# A nanobody against a DUF3024 domain-containing protein

The target is a DUF3024 domain-containing protein from Acidiferrobacter.

Target sequence, numbered sequentially from its first residue: MNDLVAPPIHPNDVDRRRILRLLKNRRRYRYVTPTVLPGPEGYIVRSPCCSRTVDSAGGVIDVAWLRFRSGHNVWHLYRRDHITDAWVIQSAQPSLAEAVAELNDDPARVYWA

Starting nanobody, numbered the same way: QVQLQESGGGLVQAGGSLRLSCAASGNILGLIGMGWYRQAPGKEREFVAGIEPLGFTDYADSVKGRFTISRDNAKNTVYLQMNSLKPEDTAVYYCAVKKAVPTGNTRFYYYWGQGTQVTVSS

The predicted pose of the binder on its target:
Amino acid sequence: MNDLVAPPIHPNDVDRRRILRLLKNRRRYRYVTPTVLPGPEGYIVRSPCCSRTVDSAGGVIDVAWLRFRSGHNVWHLYRRDHITDAWVIQSAQPSLAEAVAELNDDPARVYWA
Amino acid sequence: QVQLQESGGGLVQAGGSLRLSCAASGNILGLIGMGWYRQAPGKEREFVAGIEPLGFTDYADSVKGRFTISRDNAKNTVYLQMNSLKPEDTAVYYCAVKKAVPTGNTRFYYYWGQGTQVTVSS
């Protein structure tokens, strides 16, 4: 692979903590404590499972992957499909705050389960 | 386990055109992107073009305006239309796909095709 570019801007600890702060504005599931981990070119949000059909034991599941596309200066937001265990893209947002806002609102109910 | 089937390489005169195809099969759910890399003799493999879901495309500067990447989602096939070919485009062209790995990993997994030779003669 060509490694000629500078280290990726994301993940970094500052924005990881910013995402965690922004997640406090969730519309639903405020009784669980999510975590934010580094992921490829971004961050992976995990949470205790809110659905017994996804994880009947209530264990921690992948909720979302926030990925920064530096060439296009946009954030891709992925959901985790727990049946196929794949990351599925949901949208592209112009800023981190807007990507987290979609995750917090979850209008299609596809992130938090 | 992703399988990649490349086709469309060959010999063409400078100024000519070729269209490369790459069909992906197997465990193709969750592909993050598909694209093309190339490697000329004595050189490192370099990025040529890539396409991601929602229609985002990227091109190496050396091919912008001459090459167009596209995808047929129903066939899980990516195409590279190469126009205005130059002798310096001569290389083995590799189809590549990438997938994200499970939680905690900051790297992508890449799956590579066998490569197809493109030779541009003057």
């Amino acid at each position: 692979m060509n490694d000629l570019v500078a280290p990726p801007i994301h993940p970094n600890d500052v924005d990881r903590r910013r995402i965690l702060r922004l997640l406090k504005n969730r519309r639903r599931y405020r009784y669980v404590t999510p975590t934010v981990l580094p992921g490829p070119e971004g961050y992976i949000v995990r949470s205790p499972c809110c659905s017994r059909t996804v994880d009947s034991a209530g264990g921690v599941i992948d909720v979302a992957w926030l990925r920064f596309r530096s060439g296009h200066n946009v954030w891709h937001l992925y959901r985790r499909d727990h049946i196929t265990d794949a990351w599925v893209i949901q949208s592209a947002q112009p800023s981190l705050a807007e990507a987290v806002a979609e995750l917090n609102d979850d209008p299609a109910r596809v992130y938090w389960a | 386990q992703v399988q990649l089937q490349e086709s469309g390489g060959g010999l063409v005169q400078a100024g000519g055109s070729l269209r490369l195809s790459c069909a992906a099969s197997g465990n193709i759910l969750g592909l993050i992107g598909m694209g093309w890399y190339r490697q000329a003799p004595g050189k490192e493999r370099e990025f040529v073009a890539g396409i991601e879901p929602l229609g985002f495309t990227d091109y190496a500067d050396s091919v912008k305006g001459r090459f167009t990447i596209s995808r047929d989602n129903a066939k899980n096939t990516v195409y590279l239309q190469m126009n205005s070919l130059k002798p310096e485009d001569t290389a083995v062209y590799y189809c590549a796909v990438k997938k994200a790995v499970p939680t905690g990993n900051t790297r992508f997994y890449y799956y590579w095709g066998q490569g197809t030779q493109v030779t541009v003669s003057s």

Every structure and every binding effect described here is computed; none has been measured.

## CDR1 and CDR2

Problem: The first variant carries two mutations, G30Y in CDR1 and D58N in CDR2. What happens when a bulky aromatic replaces a bare glycine while a neighbouring loop trades its acid for an amide?

Solution: The pair is expected to hurt badly, so the starting design remains the working design. Before the change, G30 only grazes the target's A86 and W87, while D58 forms a salt bridge with R69 and a hydrogen bond to H72. Afterwards the model finds no dependable placement for the binder. Asparagine has no charge to offer R69, which may contribute, but the two mutations are not separated.

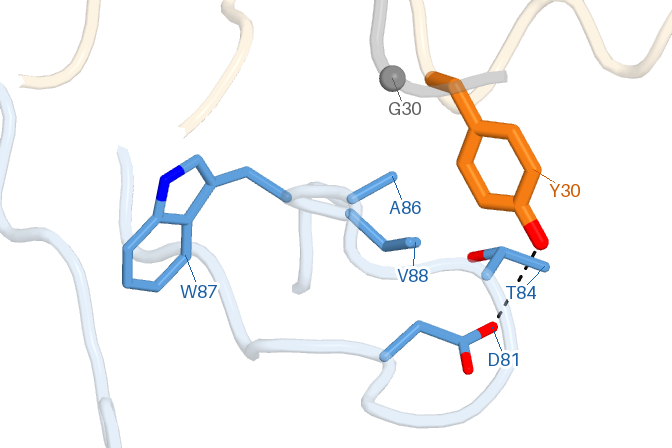
Close-up of G30Y, with the old side chain gray, the new one orange and the target's T84, A86 and W87 among the residues in blue. The close-ups each come from a single predicted structure, whose polar contacts are dashed; some don't hold up in repeat predictions, and the text doesn't count them.

## The CDR3 loop

Problem: A100L and T106P arrive together in CDR3. Does this stretch of the loop do better with a larger nonpolar side chain at one position and a proline at the other?

Solution: This variant ranks higher and becomes the working design. A100 touches only the target's W65, whereas L100 reaches P40, W65 and W87. Position 106 moves from P38 and G39 to I44. Elsewhere, F56 loses A92 and F108 loses R67. The larger nonpolar surface at 100 plausibly suits this greasy patch, though the gain belongs to the pair and cannot be divided.

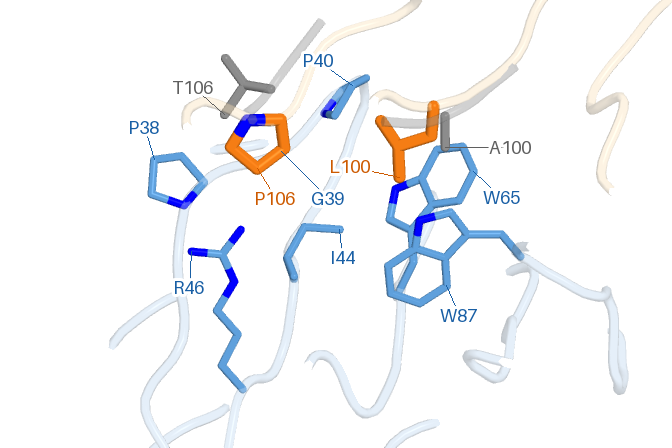
Close-up of T106P and A100L, the old binder laid onto the new pose, with the target's P40, I44, W65 and W87 among the residues drawn.

Problem: P102M changes one CDR3 residue, replacing a compact, rigid proline with a long, flexible methionine. How does the interface respond?

Solution: A large predicted gain follows, and M102 joins the working design. P102 makes only marginal contact with the target's R46, D62, R80 and D85, a largely charged group. M102 instead lies against I44 and W87. Since this mutation stands alone, the improvement is its own; the likely reason is that a longer nonpolar side chain can cover nonpolar target surface that proline leaves open.

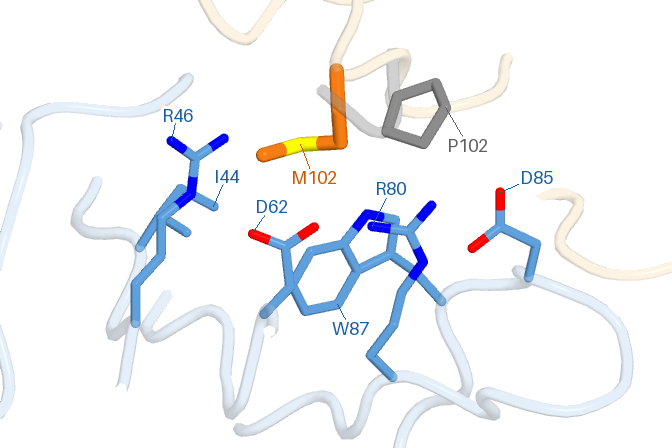
Close-up of P102M, with the target's I44, R46, D62 and W87 among the residues drawn.

## CDR2 and CDR3 in turn

Problem: Two CDR2 residues change at once, E52D and F56Y. One shortens an acid, the other adds a hydroxyl to an aromatic ring. Is the combination useful?

Solution: It is expected to help, and both mutations are carried forward. E52 bridges to the target's R67 and R69; D52 keeps only the salt bridge with R69, but also rests against that residue. Y56 covers H72, V74 and H76 just as F56 does. Nearby, I32 gains a hydrogen bond from its backbone to R67, and L54 reaches H76. These added contacts may outweigh the lost bridge, but which mutation matters is unresolved.

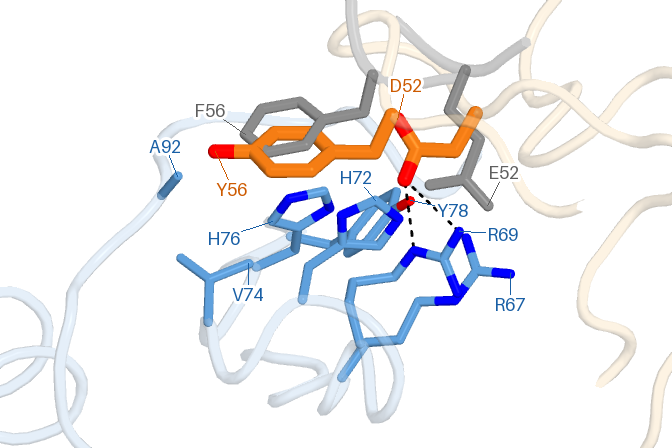
Close-up of F56Y and E52D, with the target's R67, R69, H72 and H76 among the residues drawn.

Problem: L100I keeps the same atoms in the CDR3 side chain but moves the branch closer to the backbone. Does so small a change of shape matter?

Solution: The variant ranks lower, and L100 stays. Leucine and isoleucine touch the same target residues, P40, W65 and W87, so the listed contacts do not explain the loss. A poorer fit of the differently branched side chain is a reasonable guess.

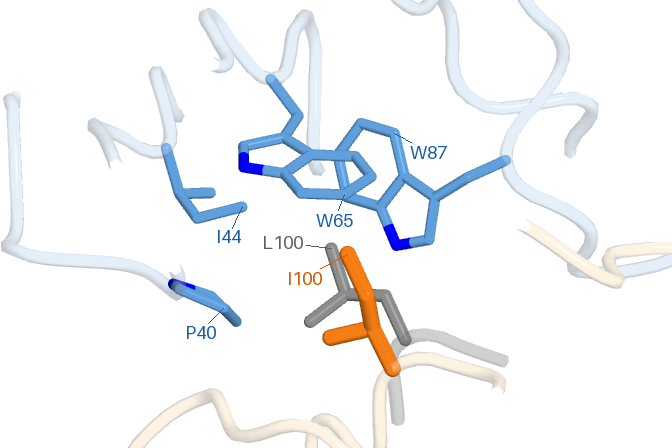
Close-up of L100I, with the target's P40, I44, W65 and W87 drawn.

Problem: D58E lengthens an acidic CDR2 side chain without altering its charge. Can the longer acid do the same job?

Solution: No real change is predicted, so the working design keeps D58. Aspartate forms a salt bridge with the target's R69, and glutamate forms one too. The preserved negative charge probably accounts for the even result.

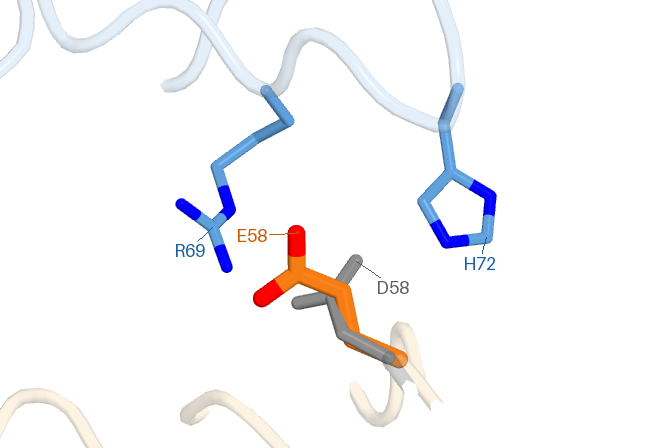
Close-up of D58E, with the target's R69 and H72 drawn.

Problem: I32Y in CDR1 is paired with P106F in CDR3, putting an aromatic ring at each position. Is there room for both?

Solution: A severe predicted loss says this pair does not suit the interface, and the working design is unchanged. I32 had covered the target's W65 and Y78, with a backbone hydrogen bond to R67; Y32 gives these up for faint contact around T84, A86, W87 and V88. F106 exchanges I44 for P40 and W65. The whole binder shifts, costing L29 its contact with T84 and L54 its contact with H76, despite a few new contacts elsewhere. Added bulk may drive the shift, but neither mutation can be blamed alone.

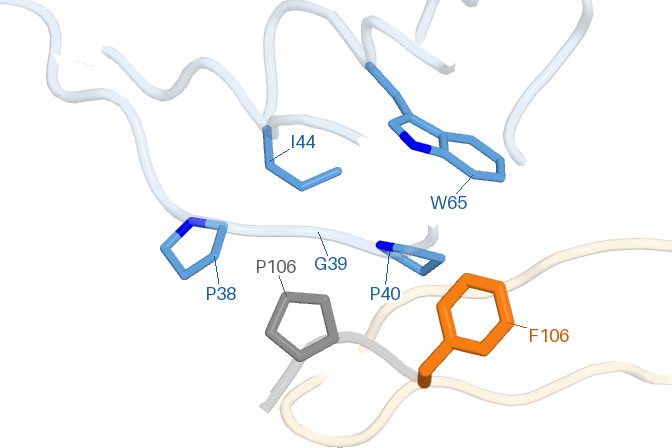
Close-up of P106F, with the target's P38, P40, I44 and W65 among the residues drawn.

Problem: F108Y adds a single hydroxyl to an aromatic side chain in CDR3. Does the extra polar group earn its place?

Solution: The variant ranks level with its parent, and F108 is retained. Both rings lie against the target's P40, E41 and W65, and Y108 adds hydrogen bonds to E41 and R67. One possibility is that the new bonds merely repay the cost of burying a polar group.

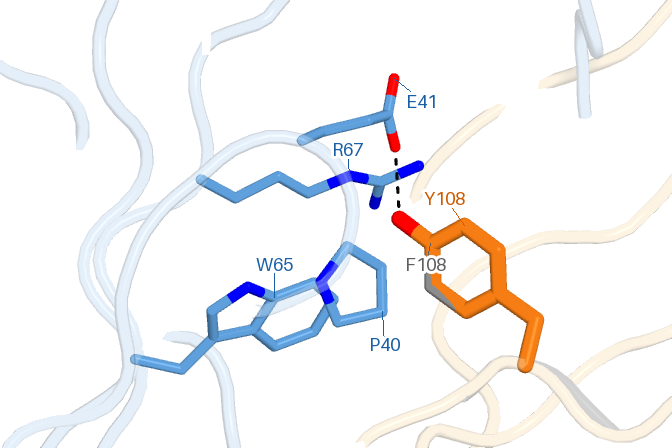
Close-up of F108Y, with the target's P40, E41, W65 and R67 drawn.

Problem: The next variant combines Y56F in CDR2 with L100Y in CDR3. One mutation removes a hydroxyl, while the other puts a ring where leucine was. What is the net effect?

Solution: Together they are expected to hurt severely, and neither is kept. Y56 had rested on the target's H72, V74 and H76, and L100 on P40, W65 and W87. The modelled complex no longer has a trustworthy arrangement. Tyrosine's larger, more polar side chain may fit poorly at 100, although the pairing leaves that unproven.

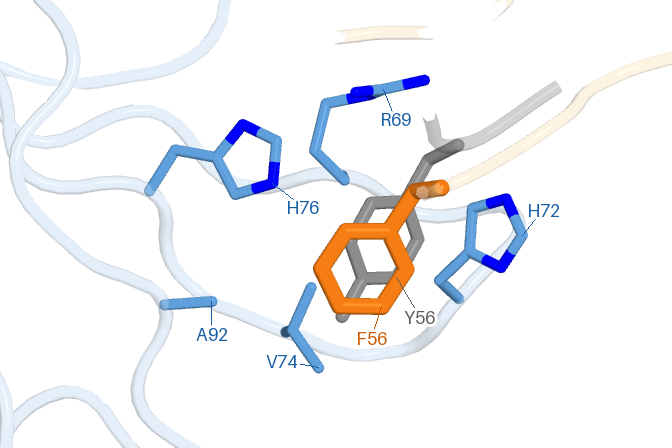
Close-up of Y56F, with the target's H72, V74, H76 and A92 among the residues drawn.

## CDR2 and its CDR1 neighbours

Problem: L54I moves the branch point of a nonpolar CDR2 side chain. Is this position as particular about shape as a buried contact might be?

Solution: The predicted effect is neutral, and L54 remains. Either residue rests on the target's H76, I89 and A92. Similar size and the same nonpolar character offer a simple explanation.

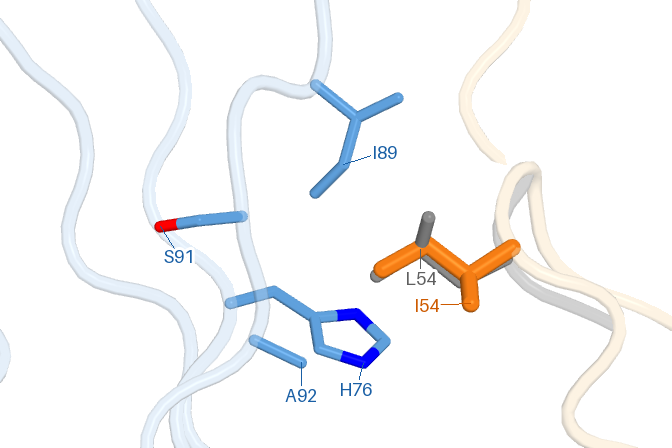
Close-up of L54I, with the target's H76, I89, S91 and A92 drawn.

Problem: I32Y returns, this time beside T57E in CDR2. Can the tyrosine work with a different partner?

Solution: This variant ranks far lower, leaving the working design as it was. Y32 keeps I32's contacts with the target's W65 and Y78 and its backbone bond to R67, then adds contact with W87 and a side-chain hydrogen bond to that residue's backbone. E57 retains the backbone bond to H72. Against this, P53 loses I89 and L54 loses A92. Those losses look too modest to explain so steep a fall, and the two mutations remain entangled.

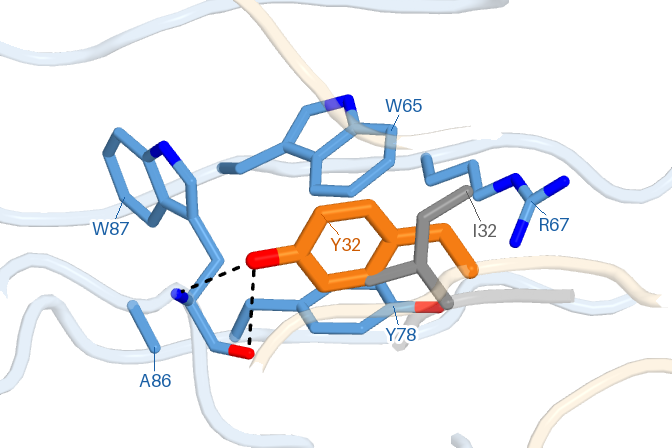
Close-up of I32Y, with the target's W65, R67, Y78 and W87 among the residues drawn.

Problem: Y56G strips a CDR2 position of its whole side chain. How much does the interface depend on that ring?

Solution: Little, by this prediction: the variant ranks about equal, and Y56 stays in place. The tyrosine covers the target's H72, V74 and H76, while G56 only skims R69 and H72. Meanwhile D52 picks up contact with H76, and P53 with Y78. These neighbouring contacts may compensate for the missing ring.

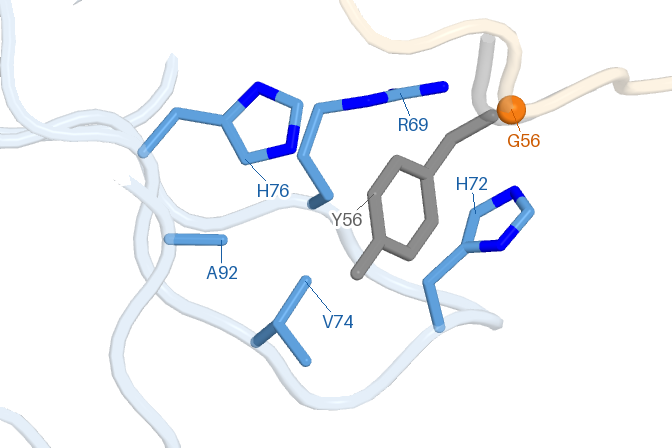
Close-up of Y56G, with the target's R69, H72, V74 and H76 among the residues drawn.

Problem: D52L and L54G alter CDR2 together, turning an acid into a nonpolar residue and a nonpolar residue into almost nothing. Does the loop tolerate both?

Solution: A very large loss is predicted, so both original residues stay. D52 had paired with the target's R69, and L54 had covered H76, I89 and A92. With the mutations, no reliable pose emerges. Losing a charge partner for R69 along with a nonpolar side chain is a plausible cause, though their shares are unknown.

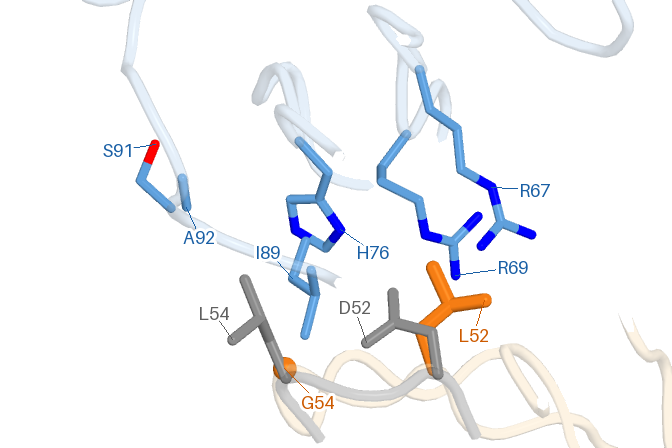
Close-up of D52L and L54G, the variant laid onto the earlier design's pose, with the target's R69, H76, I89 and A92 among the residues drawn.

Problem: T57V swaps a CDR2 hydroxyl for a methyl group. Does the polar side chain matter here?

Solution: Apparently not, since the predicted ranking is essentially unchanged; T57 is kept. The hydrogen bond to the target's H72 comes from the binder's backbone, and it persists with valine. That would explain why the side chain can change at so little cost.

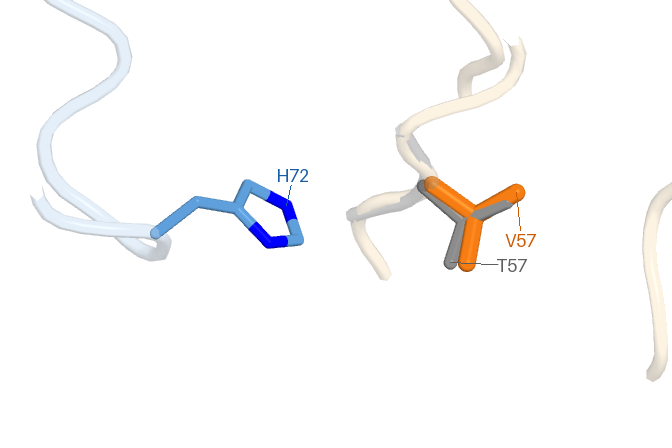
Close-up of T57V, with the target's H72 drawn.

Problem: L29W places a much larger aromatic in CDR1. Does more surface at this edge bring more binding?

Solution: No clear difference is expected, and L29 stays. Leucine touches the target's T84; tryptophan touches T84 and V88. The extra contact may simply be too small to count.

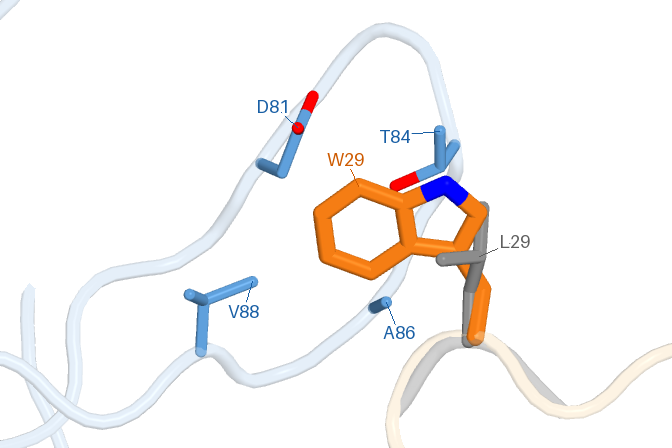
Close-up of L29W, with the target's T84, A86 and V88 among the residues drawn.

## CDR2 with CDR3

Problem: D52W and L100Y place two large aromatics in separate loops. Can the interface absorb them together?

Solution: The combination ranks far lower and is not adopted. D52 had held its salt bridge with the target's R69, and L100 its contacts with P40, W65 and W87; the variant yields no convincing pose. Tryptophan cannot replace the acid's charge, a likely handicap, but the joint result does not isolate it.

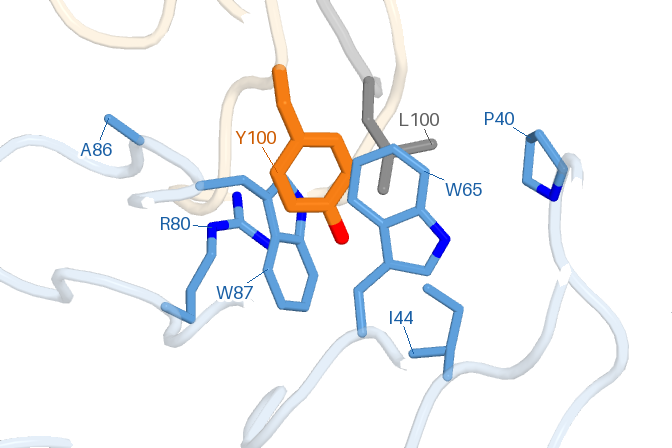
Close-up of L100Y, the variant laid onto the earlier design's pose, with the target's P40, W65 and W87 among the residues drawn.

The best design is therefore the one carrying E52D, F56Y, A100L, P102M and T106P, which ranks far above the starting nanobody.

Final design: QVQLQESGGGLVQAGGSLRLSCAASGNILGLIGMGWYRQAPGKEREFVAGIDPLGYTDYADSVKGRFTISRDNAKNTVYLQMNSLKPEDTAVYYCAVKKLVMTGNPRFYYYWGQGTQVTVSS

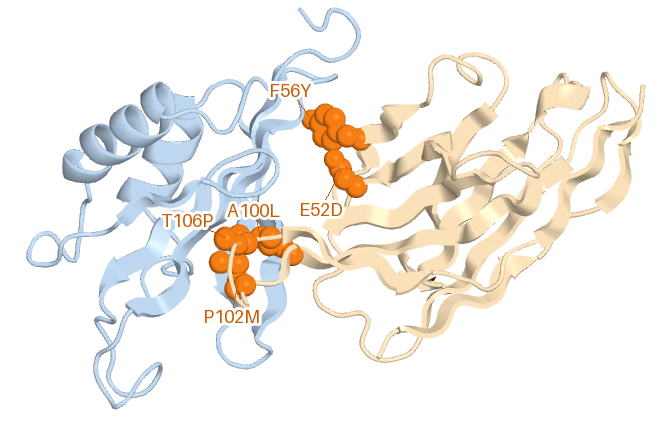
The whole final complex, with the target pale blue, the binder pale orange and the side chains that differ from the start shown as orange spheres.

## What this target wants from a binder

The predictions favor nonpolar CDR3 side chains against the target's P40, I44, W65 and W87. M102 has the clearest support, because its large gain comes from a single mutation. At 100, leucine is preferred to isoleucine; tyrosine appears only in failing pairs, so it is a risk rather than a proven fault. F108 and tyrosine rank alike there, which favors keeping an aromatic. P106 comes from a successful pair, and its own share is unknown.

In CDR2, the target's R69 calls for acids. At 58, aspartate and glutamate serve equally well, while the uncharged asparagine has been tried only in a losing pair. At 52, keeping an acid is the cautious choice, since leucine and tryptophan both appear in failing combinations. Position 54 accepts leucine or isoleucine; glycine is doubtful, again because it was paired.

Other positions are more forgiving. The ring at 56 seems dispensable, the backbone at 57 matters more than a threonine side chain, and extra bulk at 29 adds nothing clear. In CDR1, tyrosine at 30 or 32 is best avoided until tested alone, because each of its variants fares badly alongside another mutation.